User: The target is a bacterial anti-sigma factor antagonist.

Target sequence: MEVDERKENGITILVLKGRLDSNTSDQFGEKLYSLIQAGENKLVLDLGGVDYISSAGLRVIIKSVKDLKRIDGQLCLCSMKDYIREIFDLSGIATILPIHPTLEESLHAL

Starting minibinder: QYYFENGRGGELALLPPEDQAEPYLEAQHRRAMSIMPPELRERQERLFRDVLRHYRRAVASGGPEAASLAFFAARVAMIHLEVRVKEENRRAAQ

Backbone model:
């Protein structure tokens, strides 16, 4: 899985490509934790390149929502393919954080 | 499902009360079976047996945290097959 990091107006954008599964989620989770520890409190994950997400991947996102709340920060997701978004919907995770159709919408909400 | 239905971004509460976890997975399995085409029914049956076995092992030997992880993994595994069937049904309707 590839992760491209960008910054825009105090917002850190992570563009993911590939699979967020048990083989990739630990490293991604450590990257998120590092950013949060360094004081990054406005994060957007662009999931447009994500073609699979496992329960391990979902747990990394849930943990990051919790970690950001502890420092009064926010996490938004954007750009999901329809079938990825449905996994978030059916798992109930769509109720715990903002999800937008596009990166631009997420940036405006932060 | 405690915090996916009623959560407000709190800690992930993956495990319902002890007497409700297996009934929850069984109900999810029955809903999935109601939409499975005949060629996928055996796959859904195998999936349910596998995730239930892993959940039971986690309960028996892994403690509350392991049980919570196994329960969530079971839900997500069955969700993946459900999403695939729904996507196929949507495509066939076009």
């Amino acid at each position: 899985m590839e992760v491209d990091e960008r910054k825009e107006n105090g917002i850190t954008i992570l563009v993911l490509k590939g699979r967020l599964d048990s083989n990739t989620s630990d490293q991604f989770g450590e990257k998120l934790y590092s950013l949060i520890q360094a004081g990054e409190n406005k994060l957007v994950l662009d999931l447009g390149g994500v073609d699979y997400i496992s329960s391990a991947g979902l747990r990394v996102i849930i943990k990051s929502v919790k970690d950001l709340k502890r420092i009064d920060g926010q996490l938004c997701l954007c750009s999901m393919k329809d079938y990825i978004r449905e996994i978030f919907d059916l798992s109930g995770i769509a109720t715990i954080l903002p999800i937008h159709p596009t990166l631009e919408e997420s940036l405006h909400a932060l | 499902q405690y915090y996916f239905e009623n959560g407000r971004g709190g800690e992930l509460a993956l495990l319902p009360p002890e007497d409700q976890a297996e009934p929850y997975l069984e109900a999810q399995h029955r809903r999935a079976m109601s939409i499975m085409p005949p060629e996928l029914r055996e796959r859904q049956e195998r999936l349910f047996r596998d995730v239930l076995r892993h959940y039971r092992r986690a309960v028996a030997s892994g403690g509350p945290e392991a049980a919570s992880l196994a329960f969530f993994a079971a839900r997500v595994a069955m969700i993946h097959l459900e999403v695939r069937v729904k996507e196929e049904n949507r495509r066939a309707a076009q």

All structures here, and every verdict on whether a substitution helps, hurts or leaves binding alone, are computed rather than measured.

The binder's Val83, in helix 3, rests against the target's Tyr83 and Glu86. What does Val83Ile do?

Reply: This variant is predicted to bind more weakly, so the starting design stays. Isoleucine touches the target's Glu86, Ile87 and Leu90 but loses its Tyr83, suggesting that even one extra carbon disturbs the fit.

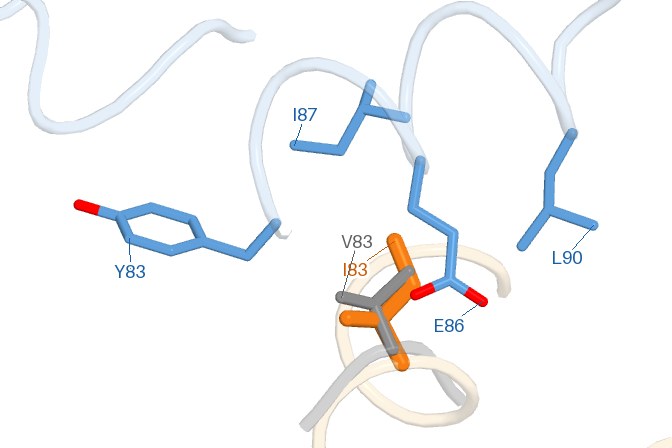
Val83Ile, with the old side chain gray, the new one orange, and target Tyr83, Glu86, Ile87 and Leu90 blue. Throughout, dashed lines are the polar contacts of just the one model drawn; some don't hold up in repeat predictions, and the text doesn't count them.

User: On the same helix, Arg75 hydrogen-bonds to the backbone of target Leu90. What about Arg75His?

Reply: Weaker binding is predicted. Histidine keeps that bond and touches target Ser91, but the binder shifts, perhaps to accommodate the shorter side chain.

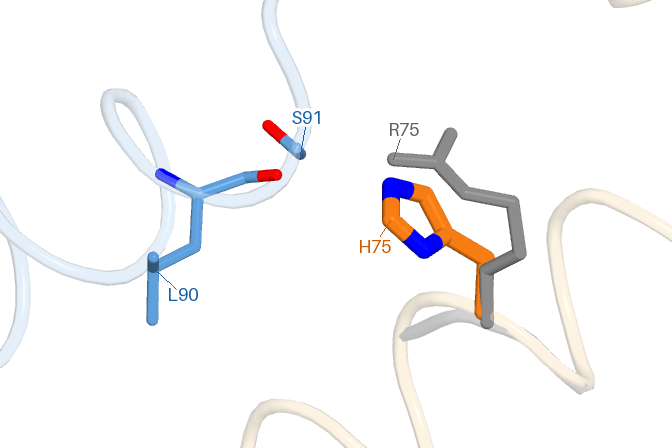
Arg75His beside target Leu90 and Ser91.

User: Phe72, also in helix 3, lies against the target's Ser55, Leu58, Arg59 and Ile93. How does Phe72Tyr fare?

Reply: It is predicted to bind far more weakly. The binder cannot be placed reliably, so its new contacts are unknown. Burying a hydroxyl in this largely nonpolar site may be costly.

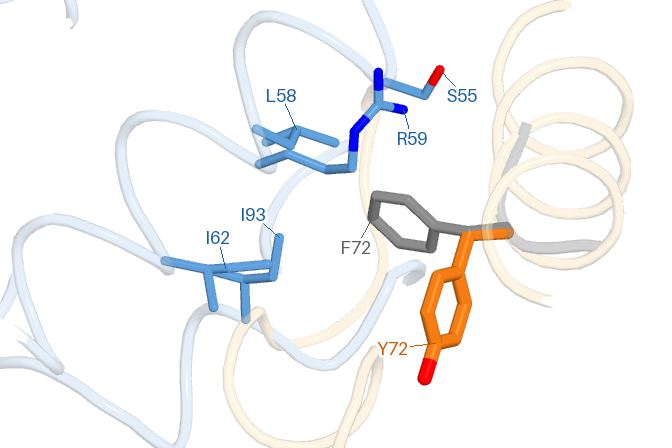
Phe72Tyr laid onto the earlier pose, with target Ser55, Leu58, Arg59, Ile62 and Ile93.

User: Farther along that helix, Lys86 forms a salt bridge with target Glu86. What happens with Lys86Leu?

Reply: Predicted binding is much weaker. Leucine only grazes the glutamate, the binder moves, and its His80 loses contact with target Ile87. The charge pair probably helps hold this end of the helix in place.

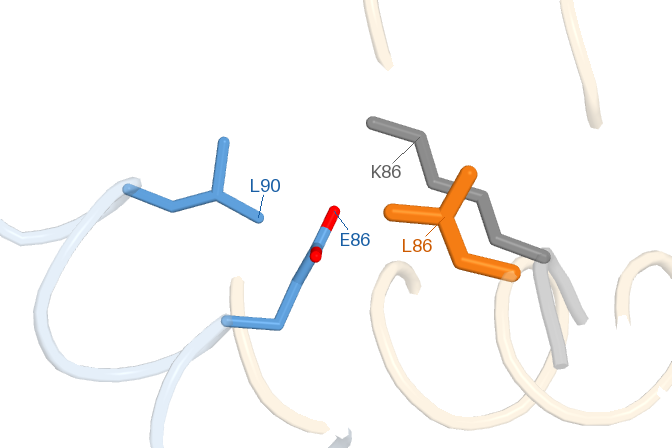
Lys86Leu near target Glu86 and Leu90.

User: The binder's loop residue Phe4 touches target Ser91, Gly92 and Ile93. And Phe4Trp?

Reply: The variant is predicted to bind about as tightly and is not kept. Tryptophan meets target Ile62 and Ile96 instead, apparently trading one patch for another of similar value.

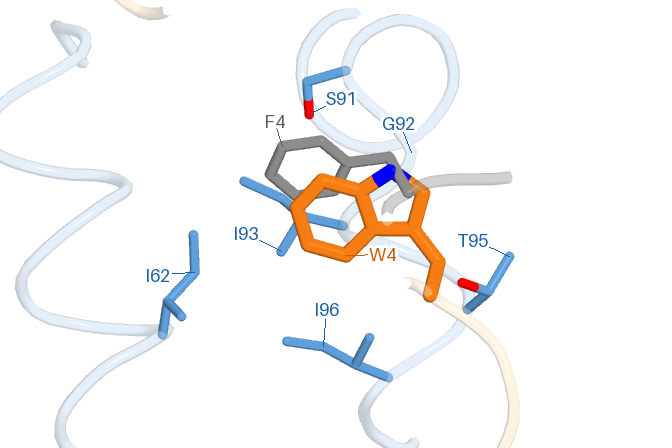
Phe4Trp with target Ile62, Ser91, Gly92, Ile93 and Ile96.

User: Leu69, in the binder's helix 3, leans on target Arg59. What comes of Leu69Asp?

Reply: It is predicted to bind more tightly and becomes the best design so far. Aspartate keeps the contact and adds a salt bridge, while binder Leu12 gains contact with target Ile96. A negative charge likely suits the arginine better than a hydrocarbon does.

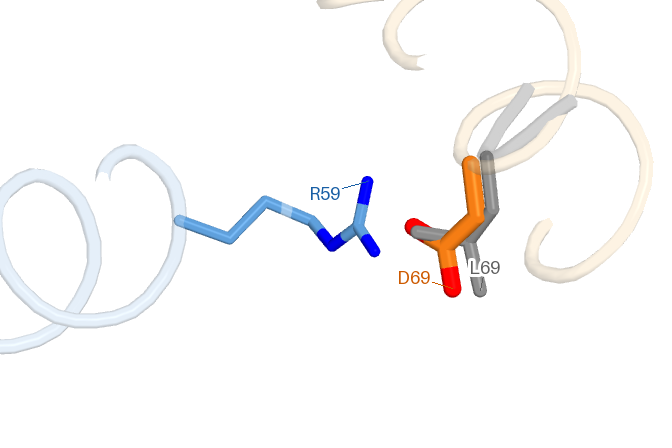
Leu69Asp beside target Arg59.

User: With Asp69 carried forward, what does Val76Lys do? This helix 3 valine sits against target Ser55 and Leu58.

Reply: Far weaker binding is predicted, and no dependable bound arrangement emerges. A long, charged side chain is probably hard to bury beside the target's leucine.

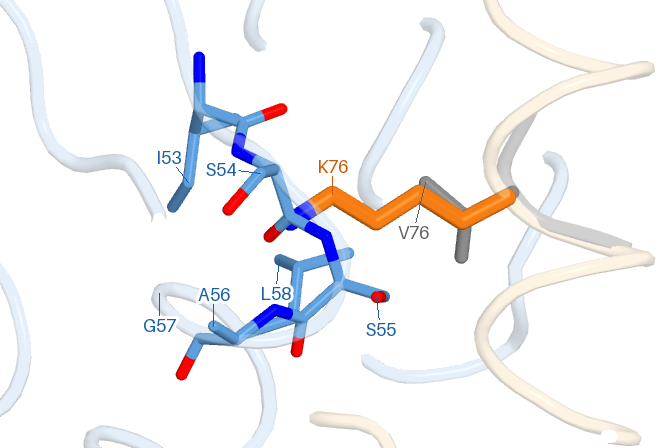
Val76Lys laid onto the earlier pose, with target residues Ile53 through Leu58.

User: Back at binder Val83, which starts out against target Tyr83 and Glu86, what about Val83Phe?

Reply: This variant is predicted to bind much more weakly than the best design so far, and its placement is uncertain. Together with the isoleucine result, that suggests little spare room, with a penalty that grows with size.

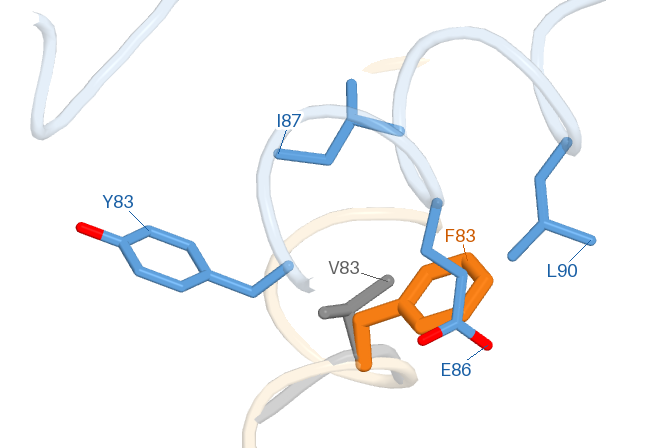
Val83Phe laid onto the earlier pose, with target Tyr83, Glu86, Ile87 and Leu90.

User: Binder Phe72 now touches target Ser55, Leu58, Arg59, Ile62 and Ile93. How does Phe72Leu compare?

Reply: It is predicted to bind more weakly. Leucine keeps the serine and arginine but loses all three nonpolar partners, although binder Val76 picks up target Ser54. Phenylalanine seems to offer the reach that leucine lacks without tyrosine's hydroxyl.

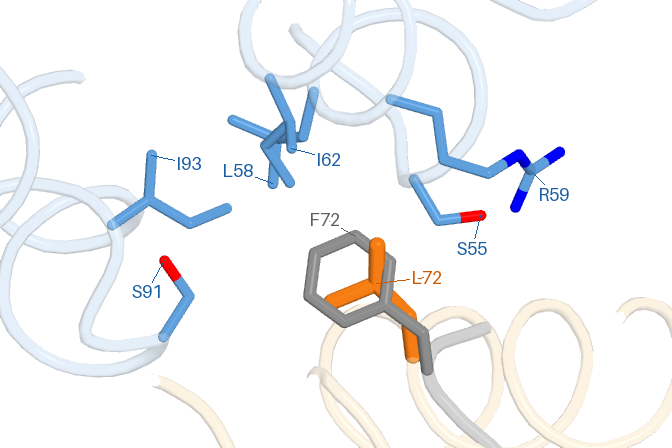
Phe72Leu among target Ser55, Leu58, Arg59, Ile62 and Ile93.

User: Tyr3, in a binder loop, contacts target Ile62. What is the effect of Tyr3Asn?

Reply: Predicted binding is essentially unchanged, and tyrosine stays. Asparagine makes no lasting target contact, while binder Glu11 reaches target Lys66. The loop may be able to swap one contact for another.

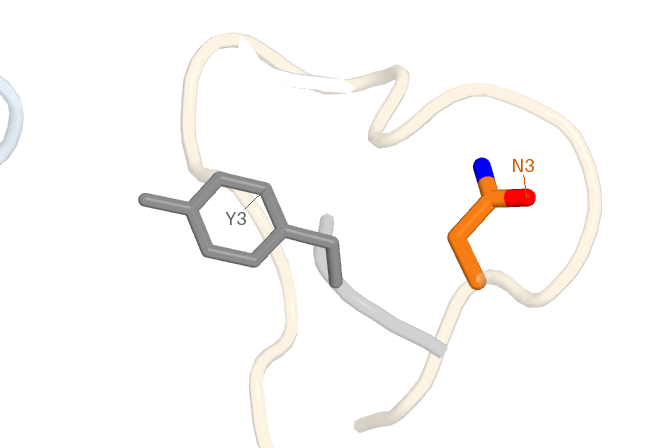
Tyr3Asn, with the old binder laid onto the new pose and no target residue close enough to draw.

User: Ile79, in the binder's helix 3, nestles against target Ile87, Leu90 and Ser91. And Ile79Thr?

Reply: The prediction is for far weaker binding, with no trustworthy model of the complex. Threonine is smaller and more polar, so it probably covers this hydrophobic patch poorly.

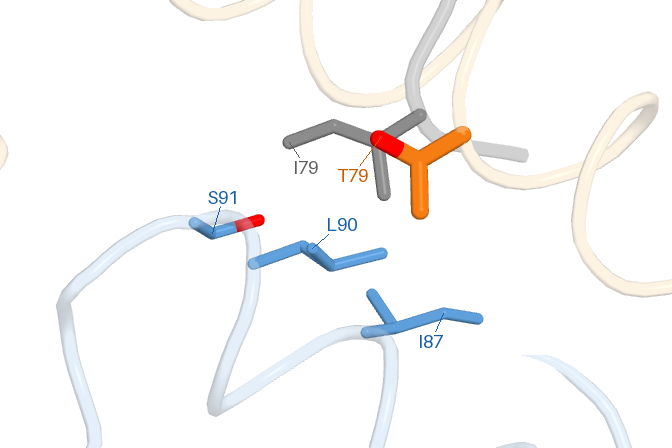
Ile79Thr with target Ile87, Leu90 and Ser91.

User: On that same helix, Glu87 touches target Tyr83 and lies near target Glu86. What does Glu87Leu do?

Reply: This variant is predicted to bind more tightly, making Leu69Asp+Glu87Leu the best design so far. Leucine still contacts the tyrosine, and likely helps by offering a nonpolar surface and removing repulsion between the glutamates. Binder His80 gains packing and a backbone hydrogen bond with target Tyr83, and binder Tyr3 meets target Gly92. Binder Arg75 loses its bond to target Leu90.

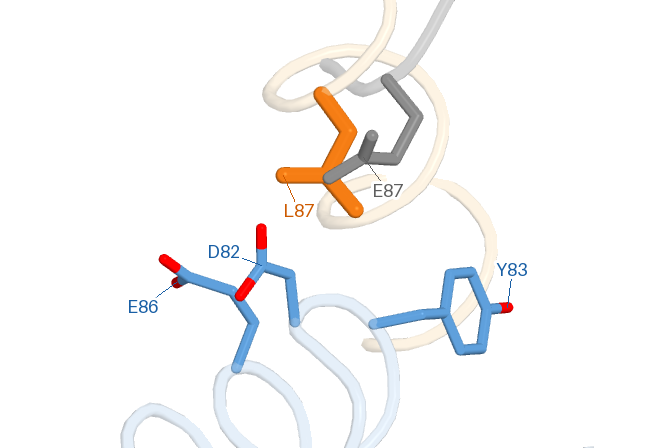
Glu87Leu near target Asp82, Tyr83 and Glu86.

User: In this design, binder Arg75 hydrogen-bonds to the backbone of target Ser91. What about Arg75Phe?

Reply: It is predicted to bind about equally well, so arginine stays. The ring rests on Ser91 without the hydrogen bond. The binder's Phe4, Glu11 and Lys86 gain packing against target Lys66, Arg59 and Glu86, respectively, while binder Tyr3 leaves target Gly92. These changes may cancel out.

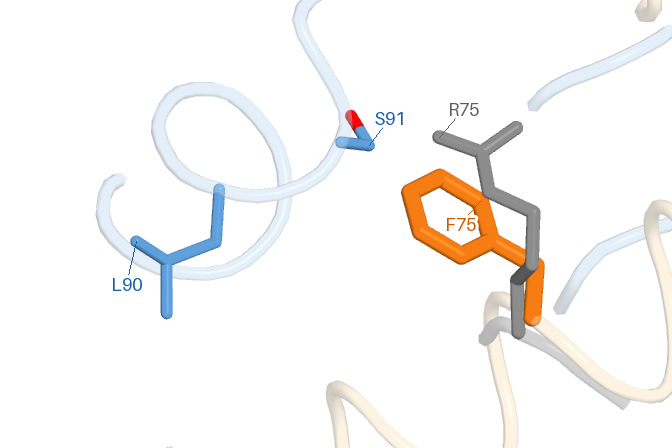
Arg75Phe beside target Leu90 and Ser91.

User: And Arg75Tyr, replacing the same arginine bonded to target Ser91?

Reply: Predicted binding again holds level, and the substitution is not kept. Tyrosine preserves the bond and lies against the serine. The binder shifts: its Glu11 and Leu14 meet target Arg59 and Ile93, its Gln28 hydrogen-bonds to target Leu90's backbone, and its Tyr3 leaves target Gly92. Arginine thus seems replaceable here. The contacts do not explain why histidine, tried in the starting design, fares worse.

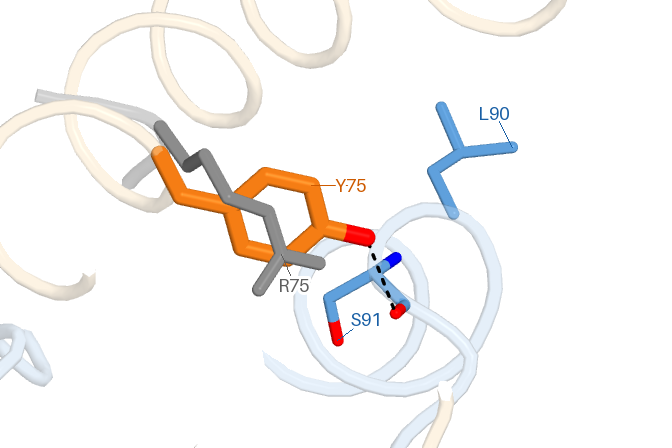
Arg75Tyr beside target Leu90 and Ser91.

User: Pro64, early in the binder's helix 3, has no stable target contact. How does Pro64Ala fare?

Reply: Little changes in predicted binding, so proline remains. Alanine also lacks a steady partner, which probably explains the result, though binder Phe4 gains contact with target Gly92.

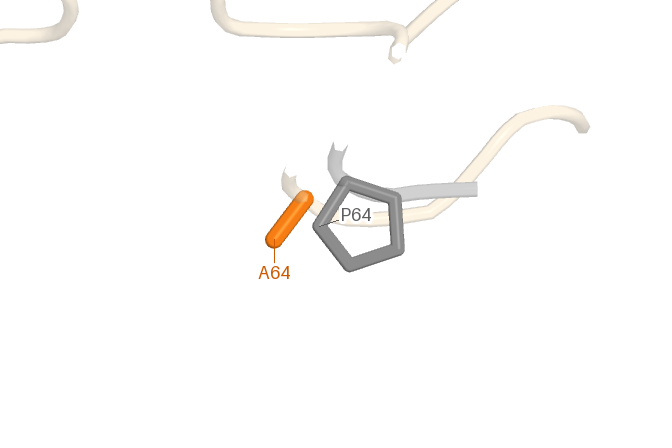
Pro64Ala, with no target residue close enough to draw.

User: Arg43, in the binder's helix 2, likewise has no consistent target contact. What does Arg43Glu do?

Reply: It is predicted to bind about as tightly and is not adopted. Glutamate finds no lasting partner either. The binder shifts, with its Lys86 settling against target Glu86 and its Tyr3 losing target Gly92. The reversed charge is probably too distant to matter.

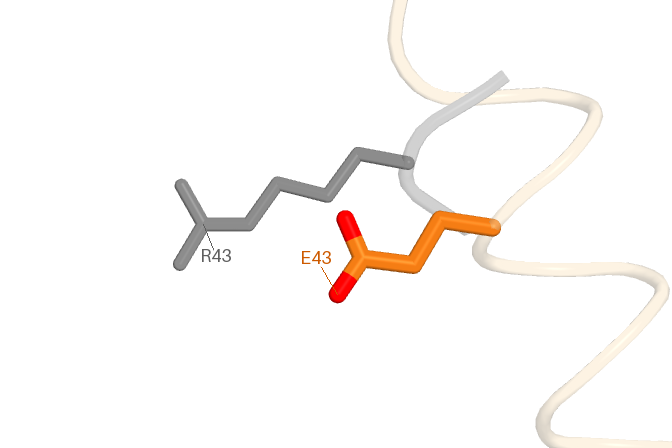
Arg43Glu, with no target residue close enough to draw.

User: Which design is best overall?

Reply: Leu69Asp+Glu87Leu, which is predicted to bind far more tightly than the start and has a confidently modelled interface.

Final sequence: QYYFENGRGGELALLPPEDQAEPYLEAQHRRAMSIMPPELRERQERLFRDVLRHYRRAVASGGPEAASDAFFAARVAMIHLEVRVKLENRRAAQ

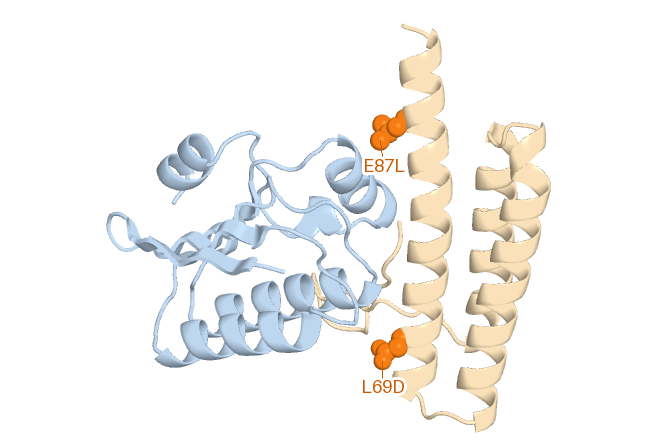
The final complex, with the target pale blue, the binder pale orange, and binder Asp69 and Leu87 as orange spheres.

User: What does this target want from a binder?

Reply: The predictions favor a helix with a closely fitted nonpolar face. That means phenylalanine at binder position 72 and valine at 76 against target Leu58, isoleucine at 79 against target Ile87 and Leu90, and a compact valine at 83. Binder His80 adds packing and hydrogen bonds, though no variant tests it.

Around that core, they favor complementary charges: aspartate at binder position 69 for target Arg59, and binder Lys86 for target Glu86, which the untested binder Arg90 also pairs with. At binder position 87, leucine against target Tyr83 is preferred to glutamate. The binder's positions 3, 4, 43 and 64 tolerate the substitutions tried, and 75 accepts phenylalanine or tyrosine.

The predictions argue against polar or charged groups at binder positions 72, 76 and 79, a smaller side chain at 72, extra bulk at 83, and losing the positive charge at 86.